A nanobody against a Panagrolaimus chromo domain protein

A phenylalanine on a β-strand lay at the heart of this site on a chromo domain-containing protein from Panagrolaimus, with more hydrophobic side chains beside it and a group of tryptophans nearby. The binder was a 116-residue nanobody. All structures here were predicted, and every verdict on binding was computed from them rather than measured.

Target: MVNVQIISSIIFDKIVFYEVVNDRGEKFLAEEKEIHPASLVRRYRKAHPNPVKAWEVEEIININLDDAMVHVKWKPSPPGPGKPIKNWENSWIYFGNLYCPKLIERFQRRCRPEVADEIEEMKERLGHVGLTRGQADDRS

Starting nanobody: EVQLVESGGGLVQAGGSLRLFCAASGFDFSSYNMAWLRQAPGKRREWVALILYNGLTAYADSVKDRFTISRDNAKNTVSLQMNSLKPEDTAIYFCARFDSPSNLLWGQGTQVTVSS

The predicted pose of the binder on its target:
């Protein structure tokens, strides 16, 4: 098994792709199932809870509870190295691929209590409760 | 003014090869991730191949080792070399540009038909 290091991730068509580098310095783009050991991906996700790290979420606009899709506003960012900062169009992202506990909590405070409770139940169902994926942000 | 124009589709026998081209204009092509997707009759659109602005590539399992995506930043083109074509590769093929993590801009597509 070749030793690899995950250096970034992107999301495309609801699939997360990882940029990996091997011990020869060669870079590859791989899906989770192609990365061994699986613990490597788990550790990376704990440290980087948003797989769209190149586009950071600025705000949660809405959550569709029927399909667990989250309408997000992106922080402005350049489309590539050395390019001017661009405002990105808002997007719908699957809740399970998005980890923004403070922003989600802020959105819940703006909701009616019954809606906020449904969001909390969705967090429990999708494994976000009491634990933040990559909450190991103090993960010493 | 942003345009993606696909070409190179056609009718080909199973086992044959075809090269698709995507001409891009109206934006800073070298800074964008690009992809090929396809849609067969009665099927959902599926991704085929992805190429990042830095040249890294990925392929759907169904096309690995048969298809090769490439880009030419000097000519603002993305290509898809398709070898060992199968009838199940029959579809409209779309070139796409990433506009955000979940949004793509794509062209009108080019038809590929693989006869048995």
């Amino acid at each position: 098994m070749v030793n690899v290091q995950i250096i970034s991730s992107i999301i495309f068509d609801k699939i997360v792709f990882y940029e990996v580098v091997n011990d020869r310095g060669e870079k590859f783009l791989a899906e989770e199932k192609e990365i061994h050991p699986a613990s490597l991906v788990r550790r990376y996700r704990k440290a980087h809870p948003n797989p769209v790290k190149a586009w950071e979420v600025e705000e949660i606009i809405n959550i569709n509870l029927d399909d667990a899709m989250v309408h997000v506003k992106w922080k402005p960012s350049p489309p590539g190295p050395g390019k001017p900062i661009k405002n990105w169009e808002n997007s719908w992202i699957y809740f399970g691929n998005l980890y923004c506990p403070k922003l989600i909590e802020r959105f819940q405070r703006r909701c009616r209590p019954e809606v906020a409770d449904e969001i909390e139940e969705m967090k429990e169902r999708l494994g976000h409760v009491g634990l933040t994926r990559g909450q190991a942000d103090d993960r010493s | 003014e942003v345009q993606l124009v696909e070409s190179g589709g056609g009718l080909v026998q199973a086992g044959g090869s075809l090269r698709l081209f995507c001409a891009a204009s109206g934006f800073d092509f070298s800074s964008y991730n690009m992809a090929w997707l396809r849609q067969a009759p009665g099927k959902r659109r599926e991704w085929v191949a992805l190429i990042l602005y830095n040249g890294l590539t990925a392929y759907a399992d169904s096309v690995k080792d048969r298809f090769t995506i490439s880009r030419d930043n000097a000519k603002n083109t993305v290509s898809l070399q398709m070898n060992s074509l199968k009838p199940e590769d029959t579809a409209i093929y779309f070139c796409a540009r990433f506009d955000s993590p979940s949004n793509l801009l794509w062209g009108q597509g080019t038809q590929v038909t693989v006869s048995s």

Numbering runs sequentially along each chain, without an antibody scheme. That phenylalanine, the target's Phe12, was covered by the binder's Ala35, Trp47, Leu50, Phe98 and Leu104. Each variant was made from the best design so far, the baseline, and compared with it.

The first mutation was Ser100 to Gly in CDR3, where the serine hydrogen-bonded to the target's Ser91. For this variant, binding probably improved, and it became the baseline. Glycine only grazed the target's Trp55 and Trp88, so the contacts did not explain the gain, though the loop may have settled more easily.

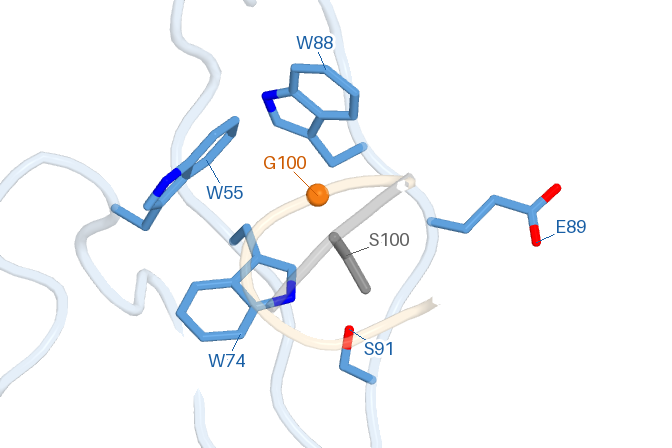
Ser100 to Gly near the target's Trp55, Trp88 and Ser91, with the old side chain gray, the new one orange and target residues blue. The close-ups each come from a single predicted structure, whose polar contacts are dashed; the discussion ignores those that don't recur across predictions.

Next, Pro101 to His came with Ser102 to Lys. The proline lay against the target's Trp55 and Trp74, while the serine brushed Ser91, Trp92 and Ile93. Predicted binding went down, and the pair was dropped. No reliable pose emerged. Proline stiffens a loop and stacks well on tryptophan, so losing it may have mattered, but the lysine could also have been responsible.

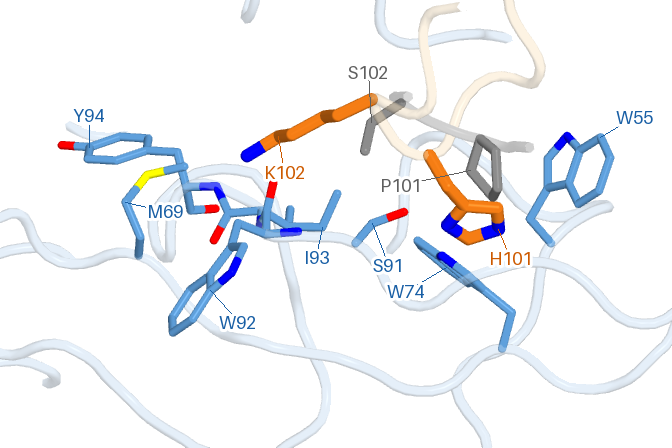
Pro101 to His and Ser102 to Lys, overlaid on the earlier pose, near the target's Trp55, Trp74 and Trp92.

Leu52 to Glu changed a CDR2 residue resting on the target's Leu29. This presumably made the binder inferior to the baseline, and the leucine stayed. The variant could not be placed with confidence, plausibly because a carboxylate suited neither the hydrophobic patch nor the target's nearby Glu19.

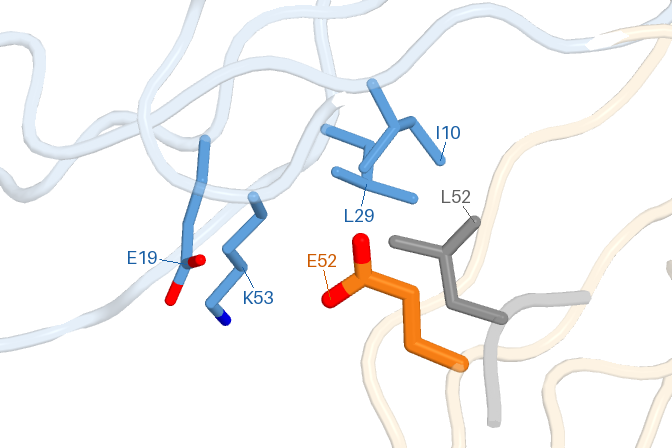
Leu52 to Glu near the target's Ile10, Glu19 and Leu29.

Leu56 to Tyr, Phe98 to Asp and Ser102 to His were tried together. Leu56 lay along the target's Glu19, Lys27 and Phe28, Phe98 sat on Phe12, and Ser102 skimmed Ser91 through Ile93. There was reason to expect weaker binding, so none was kept. The pose was again uncertain. Putting a charge against Phe12 was an obvious suspect, though it was not isolated.

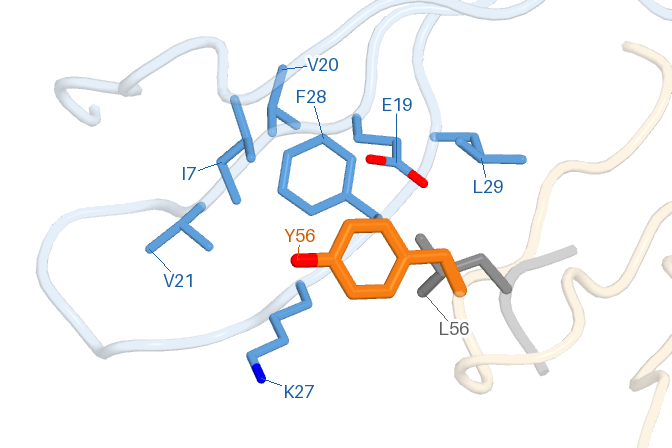
Leu56 to Tyr near the target's Glu19, Lys27 and Phe28.

Leu50 to Met was paired with Ala58 to Phe in CDR2. Both original residues touched the target's Phe17 and Leu29, and Leu50 also reached Phe12. The predicted change in binding was a large decrease, and the baseline stood. No convincing complex formed in the model; perhaps a ring could not fit where a methyl group already met the target.

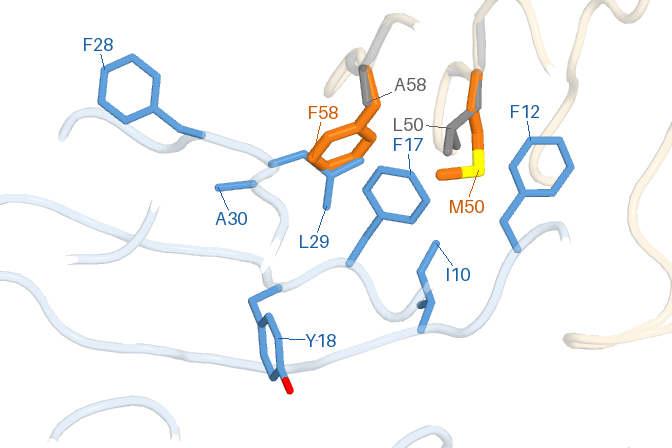
Leu50 to Met and Ala58 to Phe, overlaid on the earlier pose, near the target's Phe12, Phe17 and Leu29.

Tyr53 to Ile and Ser102 to Gly followed. The tyrosine leaned on the target's Pro81, and the serine still had only glancing contacts around Trp92. For this variant, binding probably improved, and both were carried forward. Ile53 just reached the target's Pro79, and Gly102 its Ile11. The binder's Phe98 gained packing on Ile10, while its Asp28 and Ser31 lost contact with Lys83 and its Arg97 no longer sat near the like-charged Lys86. A small repositioning may have helped, but neither mutation could claim it alone.

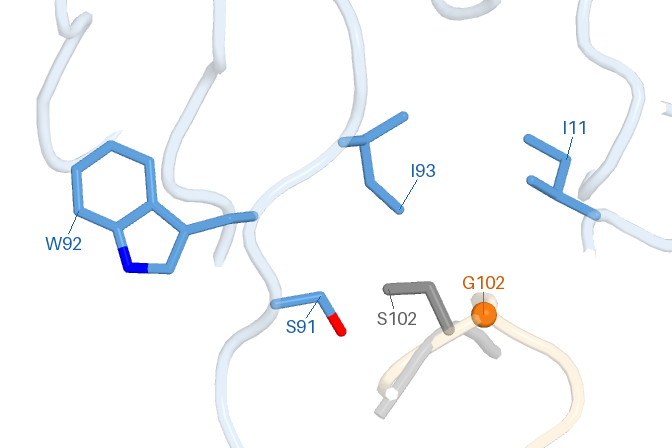
Ser102 to Gly near the target's Ile11, Ser91, Trp92 and Ile93.

Leu56 to Gln and Ala58 to Trp replaced residues packed on the target's Glu19 and Lys27, and on its Phe17 and Leu29, respectively. Predicted binding fell steeply, and both were discarded. With no dependable pose the cause was uncertain, but a bulky ring at 58 had again accompanied a large loss, suggesting little room there.

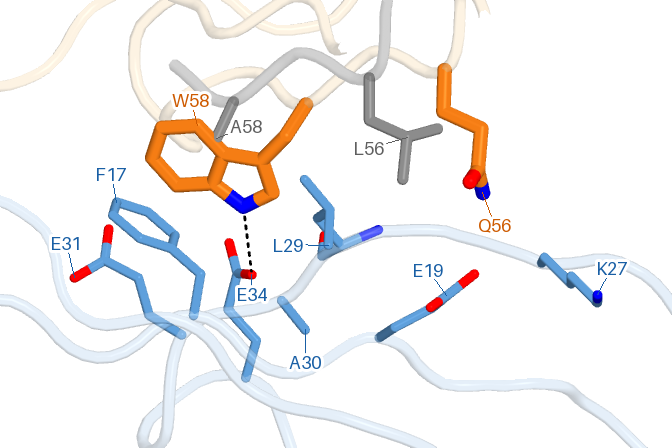
Leu56 to Gln and Ala58 to Trp near the target's Phe17, Glu19, Lys27 and Leu29.

Ser31 to Asp in CDR1 came with Gly100 to Met. The serine had faint contact with the target's Pro79 and Lys83, the glycine with its Ile11, Val52 and Trp55. The pair presumably made the binder superior to the baseline and was adopted. Asp31 formed a salt bridge with Lys83 and, like the binder's Ile53, packed on Pro79. Met100 only brushed the target's Val52 and Pro79. Charge pairing was the more evident explanation, although the two mutations were not separated.

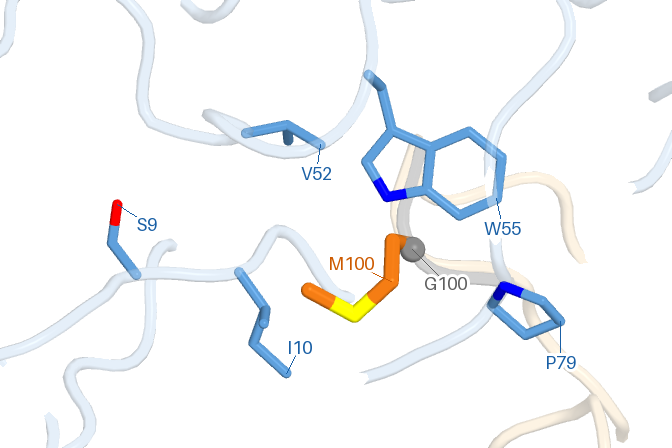
Gly100 to Met near the target's Val52, Trp55 and Pro79.

Leu56 to Tyr returned, now with Met100 to Ala. The leucine lay on the target's Glu19 and Lys27, and the methionine made only its light contacts. There was reason to expect weaker binding, and the baseline was retained. Yet Tyr56 added the target's Leu29 to its contacts, and Ala100 packed on Trp55 and made a backbone hydrogen bond to it. These contacts did not account for the loss.

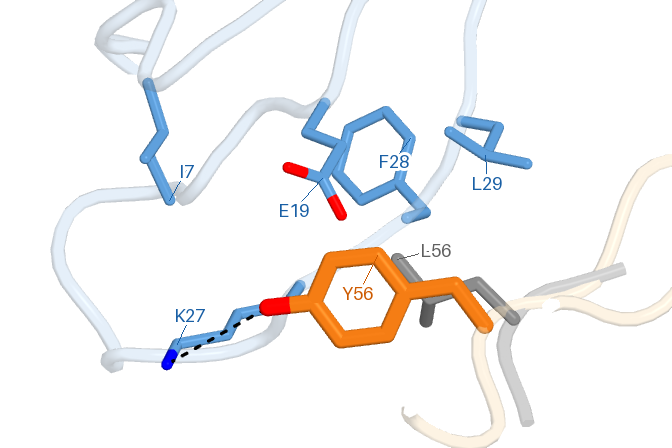
Leu56 to Tyr near the target's Glu19, Lys27 and Leu29.

Leu50 to Ile altered the residue spanning the target's Phe12, Phe17 and Leu29. The predicted change in binding was negligible, so leucine remained. Isoleucine met the same residues, suggesting that either branching pattern could fill this hydrophobic space.

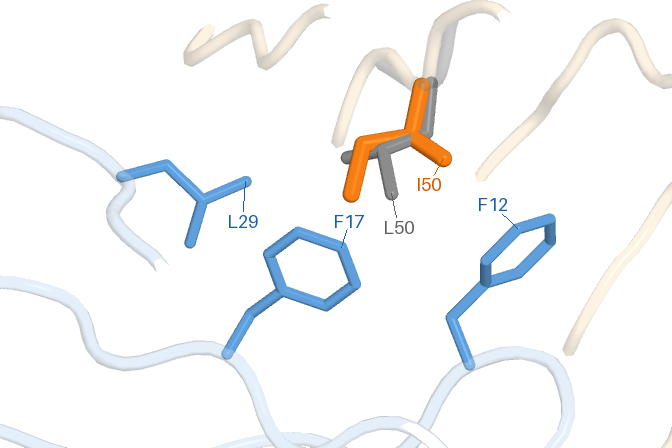
Leu50 to Ile against the target's Phe12, Phe17 and Leu29.

Ile53 to Leu exchanged a side chain that by then packed on the target's Pro79 and Lys83. For this variant, binding probably stayed much the same, and isoleucine was kept. Leucine only grazed Pro79, so that packing seemed to contribute little.

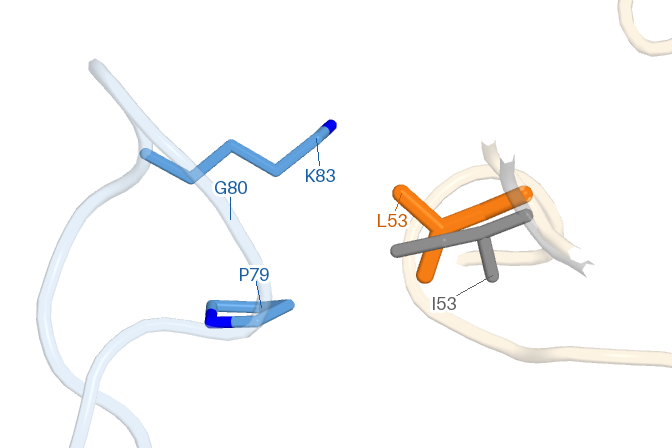
Ile53 to Leu near the target's Pro79, Gly80 and Lys83.

Asp99 to Ser changed a CDR3 residue lying against the target's Trp88. Predicted binding went up, giving a new baseline. Serine kept that contact, while the binder's Met100 gained packing on Trp74, and its Pro101 packed on the target's Val52 and made a backbone hydrogen bond to Ser91. Removing a charge from beside the indole ring may have let the loop sit closer.

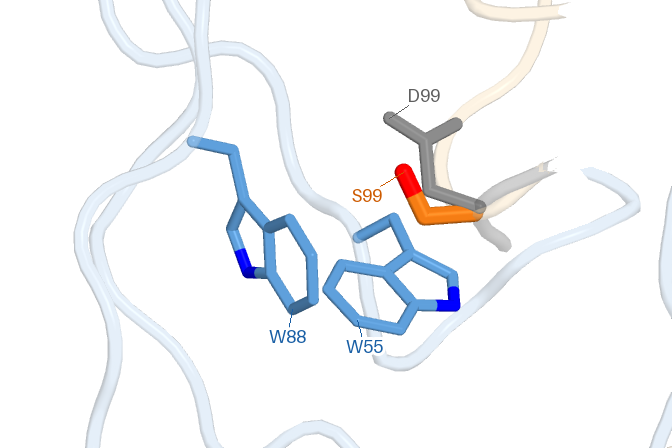
Asp99 to Ser near the target's Trp55 and Trp88.

Leu56 to Phe was combined with Pro101 to Ile. The leucine touched the target's Glu19, Lys27 and Leu29; the proline packed on its Ile11, Val52 and Trp74, besides bonding to Ser91. This presumably left the binder far inferior to the baseline, and it was set aside. No trustworthy pose was found. Both replacements were hydrophobic, so shape or loop conformation may have been the problem.

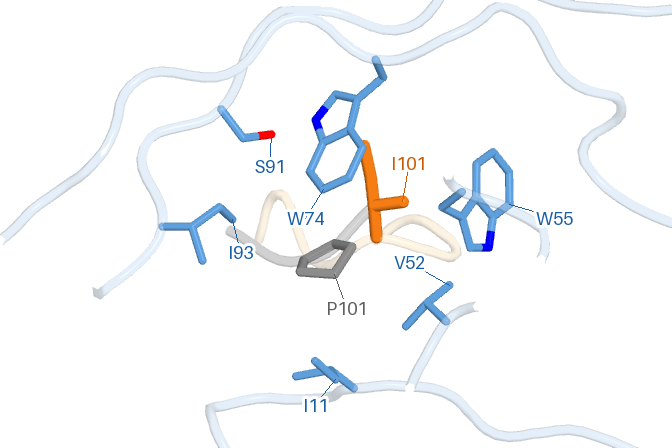
Pro101 to Ile, overlaid on the earlier pose, near the target's Ile11, Val52, Trp55 and Trp74.

Phe98 to Trp, Ser99 to Gly and Met100 to Gly came together. Phe98 covered the target's Ile10 and Phe12, Ser99 touched Trp88, and Met100 lay among Trp55, Trp74 and Trp88. There was reason to expect stronger binding, and all were taken into the baseline. Trp98 held the same partners, while the glycines only skimmed Trp55 and Trp88. The binder's Pro101 gained Trp88 but lost the target's Val52 and Ser91, and its Ile53 left Lys83. A broader ring, a more pliable loop or both could have been responsible.

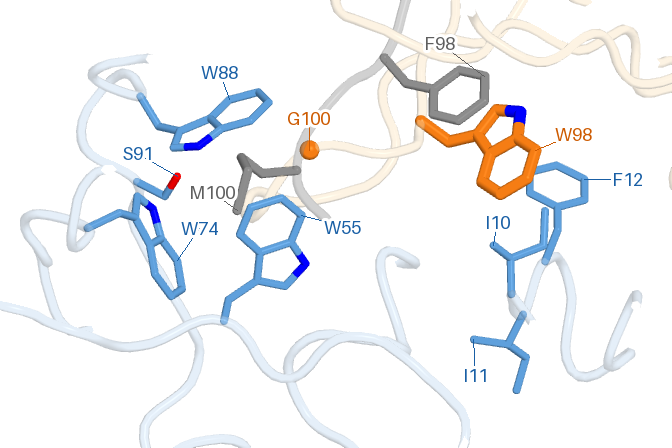
Phe98 to Trp and Met100 to Gly near the target's Ile10, Phe12, Trp55 and Trp88.

Trp98 to Val then changed the residue covering the target's Ile10 and Phe12. The predicted change in binding was a decrease, so tryptophan stayed. Valine reached only Phe12. The binder's Leu37 lost Phe12, its Pro101 lost Trp88, and its Asp28 lost a salt bridge to Lys86. New hydrogen bonds to the target's Asn90 and Ser91 apparently did not compensate, suggesting that a large ring helped seat the interface.

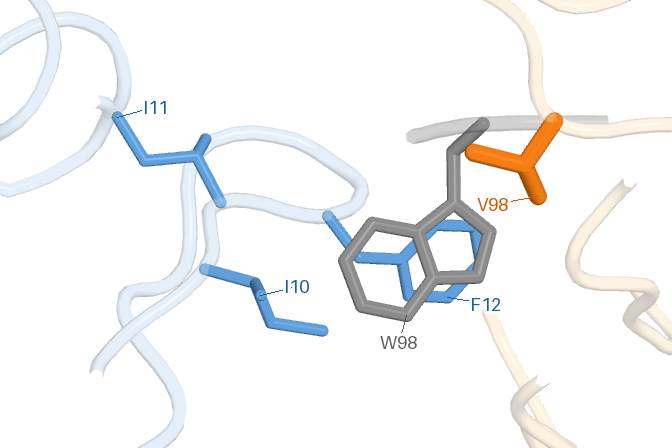
Trp98 to Val near the target's Ile10, Ile11 and Phe12.

The best design overall differed from the start by Ser31 to Asp, Tyr53 to Ile, Phe98 to Trp, Asp99 to Gly, Ser100 to Gly and Ser102 to Gly. It was predicted to bind far better, with a confidently modelled interface.

Final nanobody: EVQLVESGGGLVQAGGSLRLFCAASGFDFSDYNMAWLRQAPGKRREWVALILINGLTAYADSVKDRFTISRDNAKNTVSLQMNSLKPEDTAIYFCARWGGPGNLLWGQGTQVTVSS

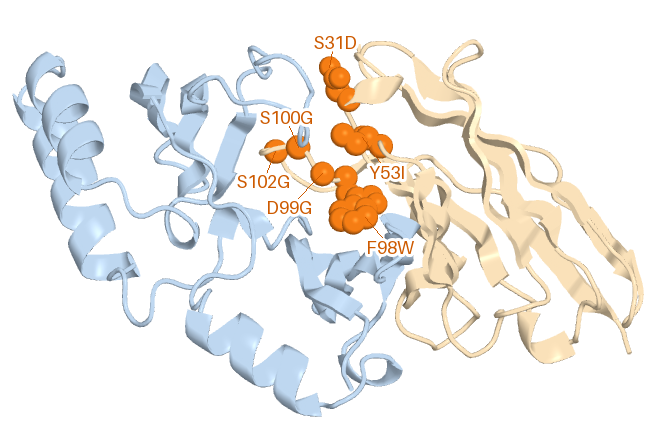
The final complex, with the target pale blue, the binder pale orange and side chains that differ from the start as orange spheres.

The predictions favored a hydrophobic cover over the target's Ile10, Phe12, Phe17 and Leu29: a large aromatic at binder position 98, leucine or isoleucine at 50, leucine at 52 and alanine at 58, supported by the untested Ala35, Leu37, Trp47 and Leu104. Against the target's tryptophans, they favored Pro101 flanked by small, uncharged residues, although methionine was tolerated at 100. At the rim, the binder's Asp28 and Asp31 paired with the target's Lys86, Asp31 also with Lys83, Asp61 with Lys33, and Lys64 with Glu34.

The clearest things to avoid were glutamate at 52, valine at 98 and aspartate at 99. The predictions also went against aspartate at 98, rings at 58, lysine or histidine at 102, and every tested replacement of Leu56 or Pro101, although those were only ever tried alongside other mutations.